# Mutating a nanobody against a RusA-like resolvase

The target was a RusA-like resolvase.

Target sequence: MTILTLDVPRPPMTANQQRSWHWRKVHQAKNLAETLVWAAAKQARIRPLTAPQTVSVVWYTPDARRRDTDALGPMLKASLDALVKSGVLVDDDSKHVTATSMAIELDRDRPRIEIHIQETP

Starting nanobody (VHH): QWQLVESGGGLVQAGGSLRLSCTASGFTVRDYMTGWYRQTAGNEREWVAFILPNGDTYYADSVKGRFTISRDNAKNTVYLQMNSLKPEDTAVYYCATIDTKGEPSISWGQGTPVTVSS

All structures and binding outcomes here were computed, and none was checked by experiment.

## CDR3 and CDR2 along the target helix

The first step was Ile106His, in the nanobody's CDR3, where the isoleucine made only light contact with target Gln28 and Leu32. The mutation was predicted to be strongly deleterious, so the starting design remained the incumbent, the best so far. The variant could not be placed reliably on the target. A polar ring may have been a poor substitute for an aliphatic group beside Leu32, although such light contacts hardly explained so large a loss.

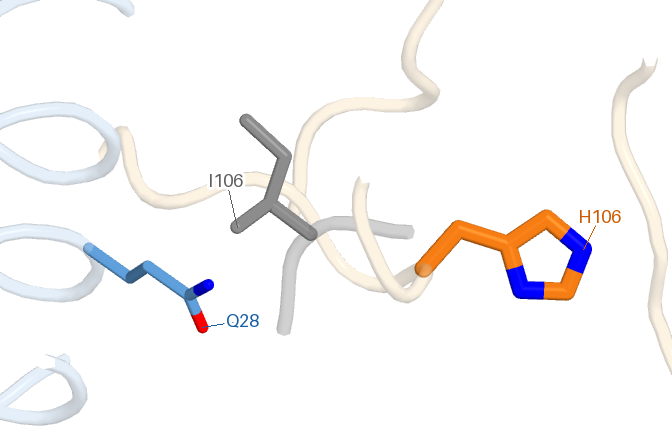
Ile106His is overlaid on the earlier design's pose near target Gln28, with the old side chain in gray, the new one in orange and the target in blue. In every panel, a dashed line is a polar contact in that particular model; the description keeps to bonds found in a majority of the models.

Next came Tyr59Met in CDR2, at a tyrosine that grazed target Trp38 and Lys42. This was predicted to be neutral and was not kept. The methionine still brushed Trp38, which suggested that this peripheral position had no particular need for a ring or a hydroxyl.

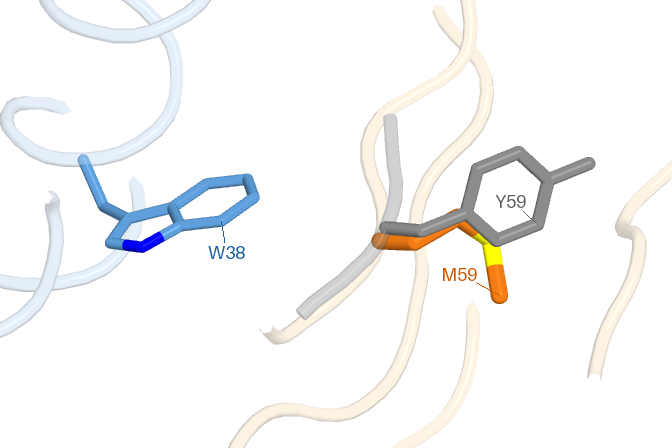
Tyr59Met is shown beside target Trp38.

Back in CDR3, Ile98Glu replaced a side chain that rested against Leu32 and Thr35 on the target helix. It came out far behind in the prediction, with no dependable binding pose. The likely reason was that glutamate removed a hydrophobic contact and brought in a carboxylate, which is costly to strip of water when its neighbor is a leucine.

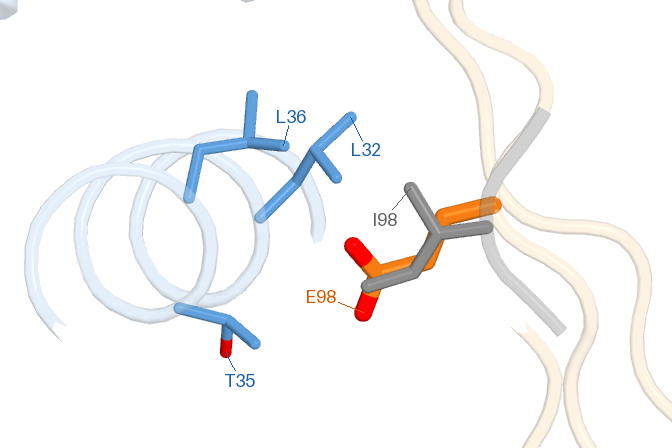
Ile98Glu is shown with target Leu32, Thr35 and Leu36.

## CDR1 and the tip of CDR3

Met33Asn altered the CDR1 residue that lay against target Ala39. The calculation disfavored it, and the variant had no well-defined placement. Asparagine is shorter and more polar than methionine, so it probably could not reach and cover the same nonpolar patch of helix.

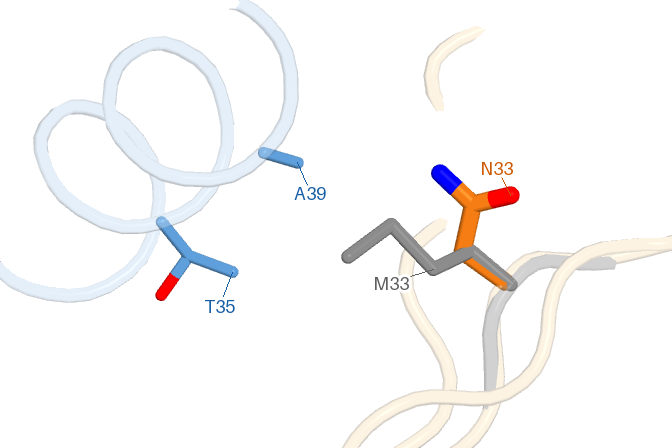
Met33Asn is superimposed on the earlier design's pose, with target Thr35 and Ala39.

Gly102Ile added a side chain at the tip of CDR3, where the glycine skimmed Pro9 and Arg10 in a target loop. The mutation was predicted to be beneficial, and this design became the incumbent. Ile102 touched the same residues just as lightly, so the contacts did not explain the gain. One possibility was that a branched residue restrained a loop that glycine had left flexible.

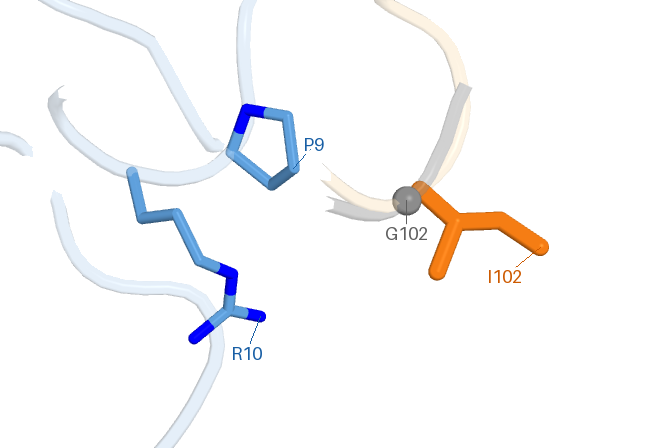
Gly102Ile is shown next to target Pro9 and Arg10.

With Ile102 in place, the next step was Ser105Asp, at a CDR3 serine in marginal contact with target Leu32. It came out behind in the prediction and was dropped. The aspartate made the same faint contact and gained no charged partner, so in this pose it may have paid for sitting near a hydrophobic residue without any return.

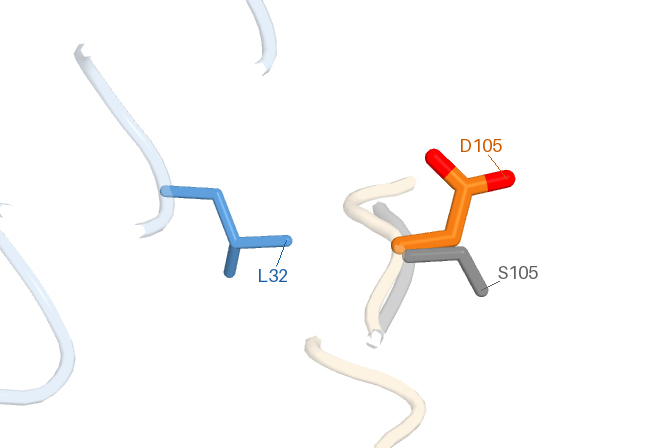
Ser105Asp is shown near target Leu32.

Met33Asn was then tried on the Ile102 incumbent, in which the methionine still leaned on target Ala39. This time it was predicted to diminish binding sharply, and again no reliable pose emerged. Losses in both backgrounds supported the idea that this part of CDR1 needed reach, hydrophobic character or both.

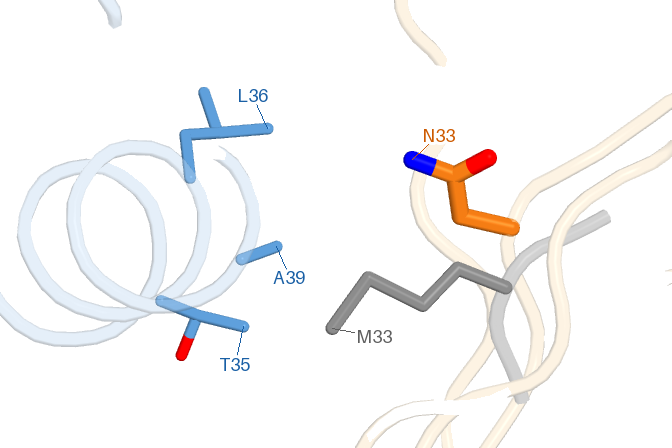
Met33Asn is shown with target Thr35, Leu36 and Ala39.

Ile102Met returned to the loop tip, where isoleucine lightly touched target Pro9 and Arg10. The two designs came out about level in the prediction, and Ile102 stayed. Met102 made a backbone hydrogen bond to Arg10, while framework Glu44 of the nanobody came near the like-charged target Glu34. These effects may have offset each other, or the position may simply have accepted either medium-sized hydrophobic residue.

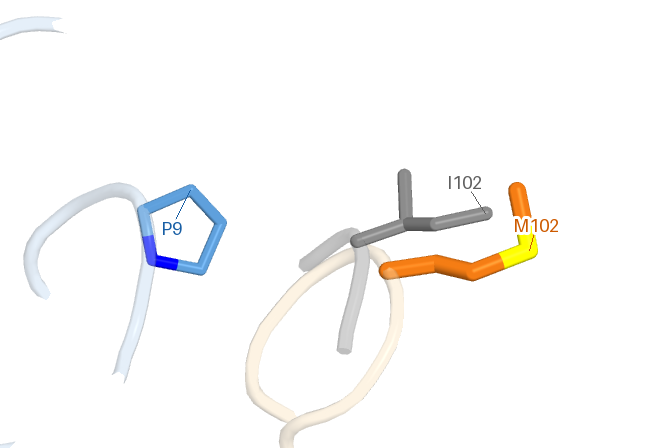
Ile102Met is shown beside target Pro9.

## The CDR2 edge and the target loop facing CDR3

Asp56Arg reversed the charge of a CDR2 residue that had no consistent contact with the target. The calculation strongly disfavored it. The arginine ended up close to target Arg45, making repulsion between positive charges the likely cause. Even a position with no contacts can matter once a longer side chain brings it within range of the target.

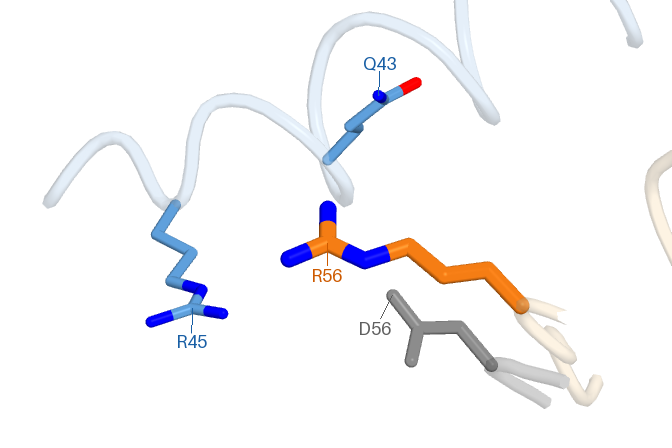
Asp56Arg is shown with target Gln43 and Arg45.

Ile102Trp put a large aromatic residue in place of the isoleucine that brushed target Pro9 and Arg10. It was predicted to be deleterious. For all its extra surface, the tryptophan made only the same glancing contacts. The loop tip apparently offered it no pocket, though the contacts gave no clear reason for the loss.

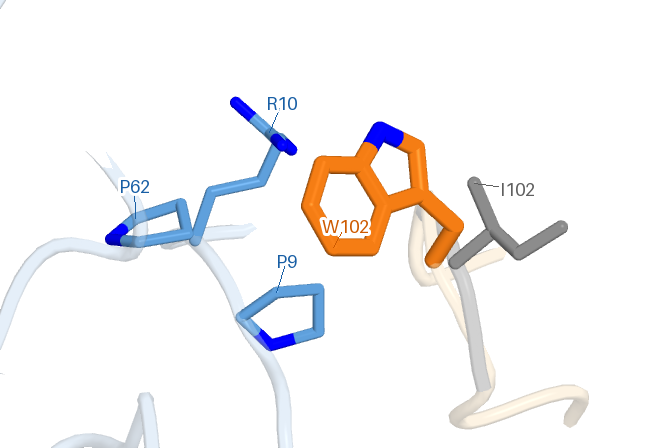
Ile102Trp is shown among target Pro9, Arg10 and Pro62.

Thr100Met lengthened a CDR3 side chain that sat against target Val8. This variant fell far behind the incumbent in the prediction and could not be positioned with any certainty. The space beside Val8 may have suited a compact, branched residue and been too tight for methionine.

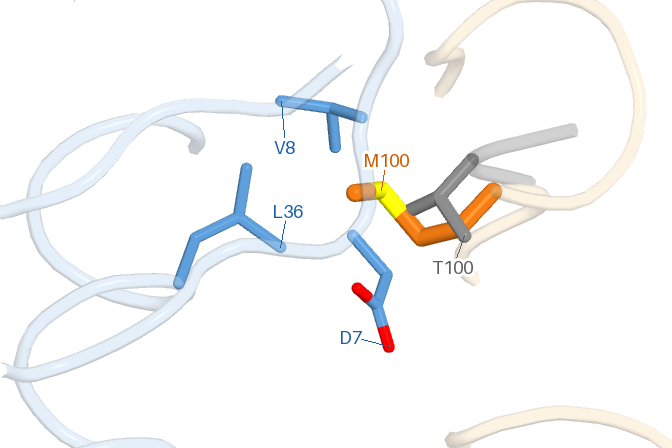
Thr100Met is laid over the earlier design's pose, with target Asp7, Val8 and Leu36.

Thr100Ser kept the hydroxyl of that threonine and removed its methyl group, again at the contact with target Val8. It was predicted to diminish binding, though less severely than methionine. Serine only grazed target Asp7, Val8 and Pro9, and added packing of framework Trp47 against target Glu34 and Lys85 did not make up the difference. Together, the two mutations suggested that threonine was about the right size for this pose.

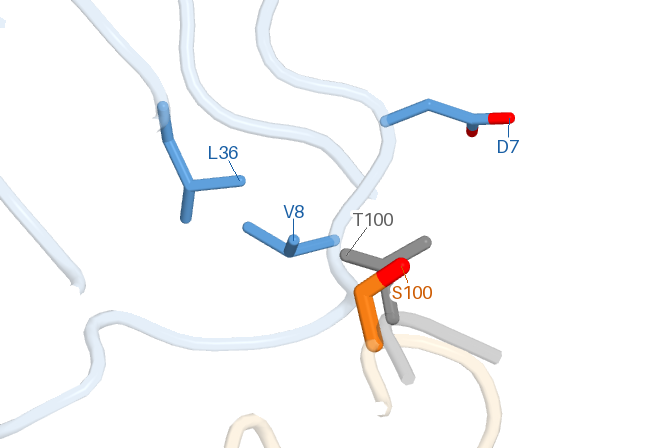
Thr100Ser is shown with target Asp7, Val8 and Leu36.

Ser105Gly removed the small CDR3 side chain that lay at the fringe of target Leu32. The mutation was predicted to be highly deleterious, and it left no trustworthy pose. So slight a contact was unlikely to account for that. More plausibly, glycine loosened the loop next to the nanobody's Pro104, which did press against the target.

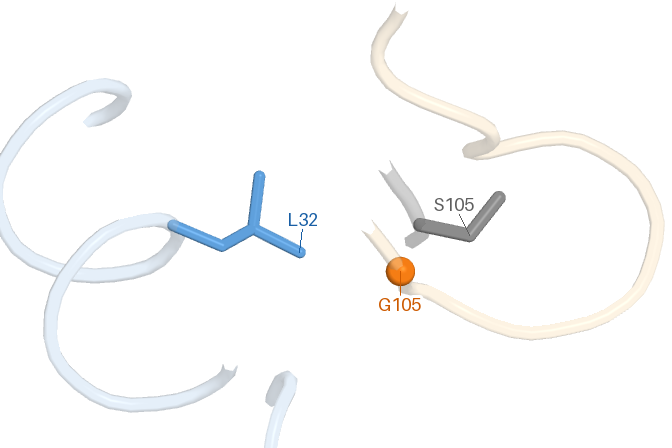
Ser105Gly is shown near target Leu32.

Asp56Glu extended the CDR2 aspartate, which had no lasting target contact, while preserving its charge. The change was predicted to be neutral, and Asp56 was retained. Glutamate just reached target Gln43. Set beside the arginine result, this suggested that charge mattered more than a little extra length in the neighborhood of target Arg45.

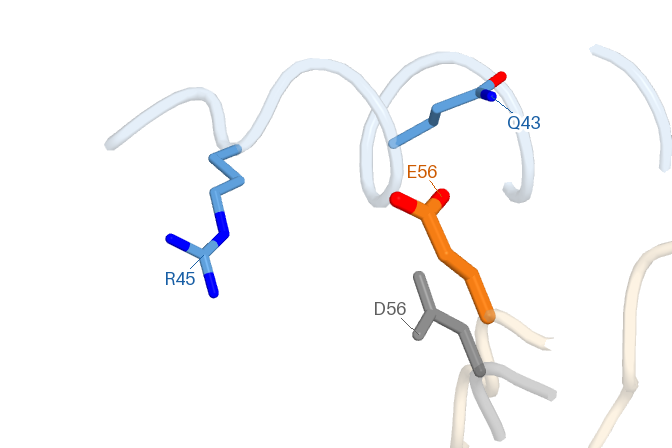
Asp56Glu is shown alongside target Gln43 and Arg45.

## CDR3 between the target loop and helix

The next step, Pro104Trp, replaced a CDR3 proline that lay against Val8, Arg10 and Pro12 of the target loop. It was predicted to boost binding greatly, and the design carrying Ile102 and Trp104 became the incumbent. The tryptophan kept the proline's partners, added target Pro11, and reached Leu32 and Leu36 on the helix. It also formed a hydrogen bond to the backbone of Arg10. The indole probably suited this site because it was broad enough to bridge the nonpolar surfaces of loop and helix while offering an NH to the loop backbone.

The nanobody also shifted on the target. Its Met33 now packed against target Leu36, its Trp47 against Ala39 and its Leu52 against Asp7. In exchange, nanobody Tyr37 lost its hydrogen bond to target Thr35, and nanobody Glu44 and Tyr58 lost their packing with His27 and Trp38, respectively. Some of the predicted gain may therefore have come from this wider rearrangement.

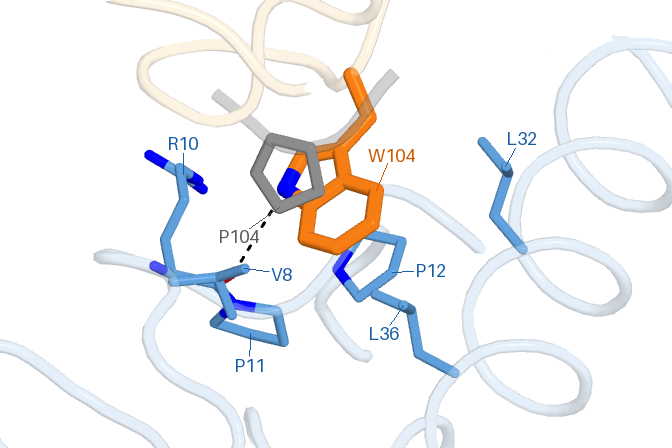
Pro104Trp is shown with target Val8, Arg10, Pro11, Pro12, Leu32 and Leu36.

Ser105Asp was then made in the Trp104 incumbent, where the serine had no persistent contact with the target. It came out ahead in the prediction and was carried forward. Asp105 formed a salt bridge with target Lys25. Nearby, nanobody Trp104 gained a hydrogen bond to the backbone of target Pro11, while nanobody Glu103 stopped packing against Lys25.

The same mutation had been disfavored when position 104 was proline and the aspartate lay beside Leu32. The shifted pose had presumably brought a positive partner within reach. A mutation rejected in one pose can thus be worth another look after the interface moves.

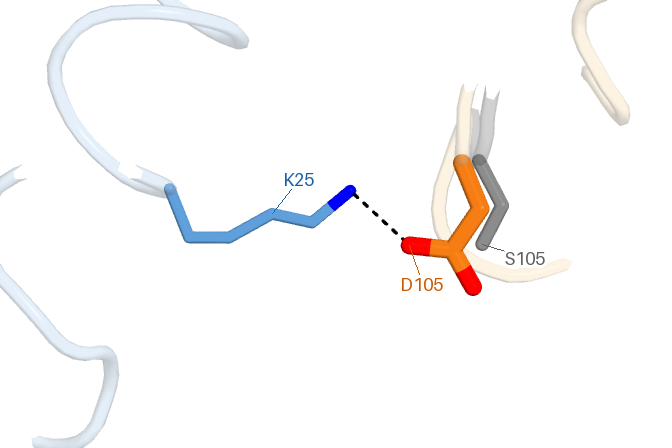
Ser105Asp is shown with target Lys25.

Trp104Phe put a smaller aromatic ring in place of the indole that spanned the target loop and helix and hydrogen-bonded to the backbone of Arg10 and Pro11. The calculation heavily disfavored it. Phenylalanine retained packing with target Val8, Arg10, Pro11, Pro12 and Leu32, but lost Leu36 and the hydrogen bonds.

Elsewhere, nanobody Glu44 gained packing and a hydrogen bond with target His27, while nanobody Phe50, Asn54 and Ile106 lost their packing with target Leu36, Asp7 and Gln28, respectively. Aromatic character alone seemed insufficient, although this step could not separate the indole's size from its ability to donate a hydrogen bond.

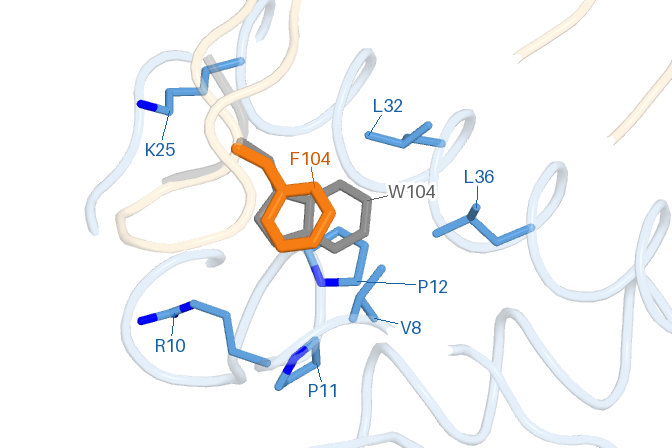
Trp104Phe is shown amid target Val8, Arg10, Pro11, Pro12, Lys25, Leu32 and Leu36.

Trp104Val exchanged the same bridging tryptophan for a short, branched side chain. It was predicted to be strongly deleterious, and Trp104 stayed. Valine packed only against the target loop, at Val8, Pro9, Arg10 and Pro12, with no hydrogen bonds to its backbone.

The pose moved again. Nanobody Met33 lost target Leu36, and Trp47 lost Thr35 and Ala39, while contacts seen in the starting design returned: nanobody Glu44 with target His27, Phe50 with Thr35 and Tyr58 with Trp38. This partial reversal suggested that a residue bridging loop and helix had been holding the newer arrangement in place.

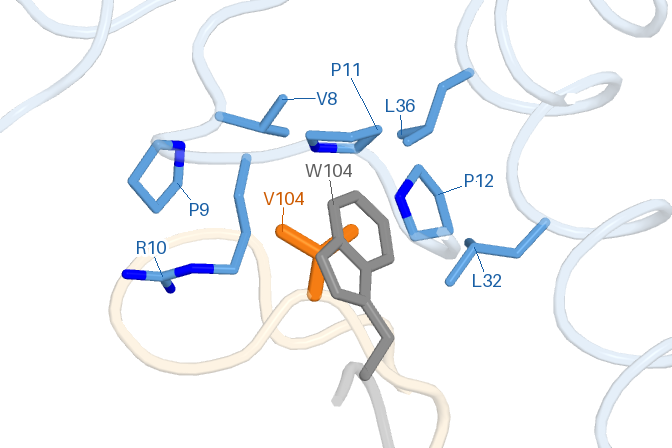
Trp104Val is shown with target Val8, Pro9, Arg10, Pro11, Pro12, Leu32 and Leu36.

## The interface as a whole

The best design carried Gly102Ile, Pro104Trp and Ser105Asp, all in CDR3. It came out far ahead of the starting nanobody in the prediction, and its interface was modelled with confidence.

Final nanobody: QWQLVESGGGLVQAGGSLRLSCTASGFTVRDYMTGWYRQTAGNEREWVAFILPNGDTYYADSVKGRFTISRDNAKNTVYLQMNSLKPEDTAVYYCATIDTKIEWDISWGQGTPVTVSS

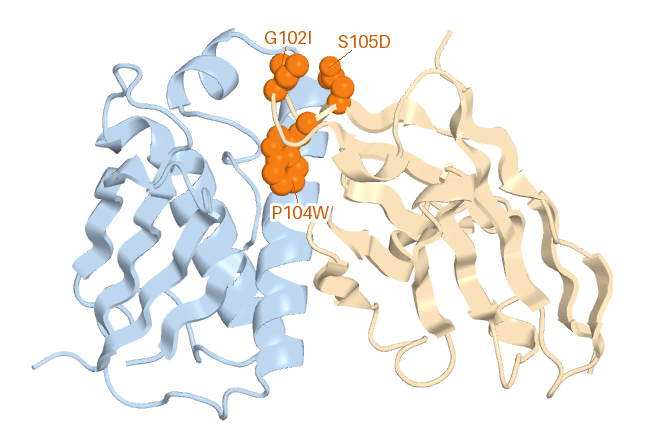
The whole final complex is shown with the target in pale blue, the nanobody in pale orange and the side chains that differ from the start as orange spheres.

Above all, the predictions favored a tryptophan at nanobody position 104, lying between the target's Val8 to Pro12 loop and its helical Leu32 and Leu36, and hydrogen-bonding to the loop backbone. With that anchor present, they favored aspartate at 105 to pair with target Lys25. At 102 they preferred a medium-sized hydrophobic residue, with isoleucine and methionine about equal. In the final model, Ile102 made a backbone hydrogen bond to target Arg10, and the neighboring Glu103 made one to target Lys25 while resting on Trp21.

Along the target helix, the favored design presented hydrophobic and aromatic side chains. Nanobody Ile98 and Ile106 covered target Leu32, Met33 covered Leu36, and Phe50 touched both leucines. Nanobody Trp47 and Tyr58 lined the stretch from target Thr35 to Gln43. At the edges, nanobody Asn54 hydrogen-bonded to target Asp7, and Asp61 formed a salt bridge with target Lys42. Of these nanobody positions, only 33, 98 and 106 were mutated, so the roles of the others rested on modelled contacts alone.

The calculations argued against replacing Trp104 with phenylalanine or valine. In the earlier pose, they also disfavored the polar or charged replacements tried at 33, 98 and 106, a positive charge at 56 near target Arg45, a longer or smaller residue than threonine at 100, tryptophan at 102 and glycine at 105. Aspartate at 105 was favored only when the pose gave it a lysine to pair with.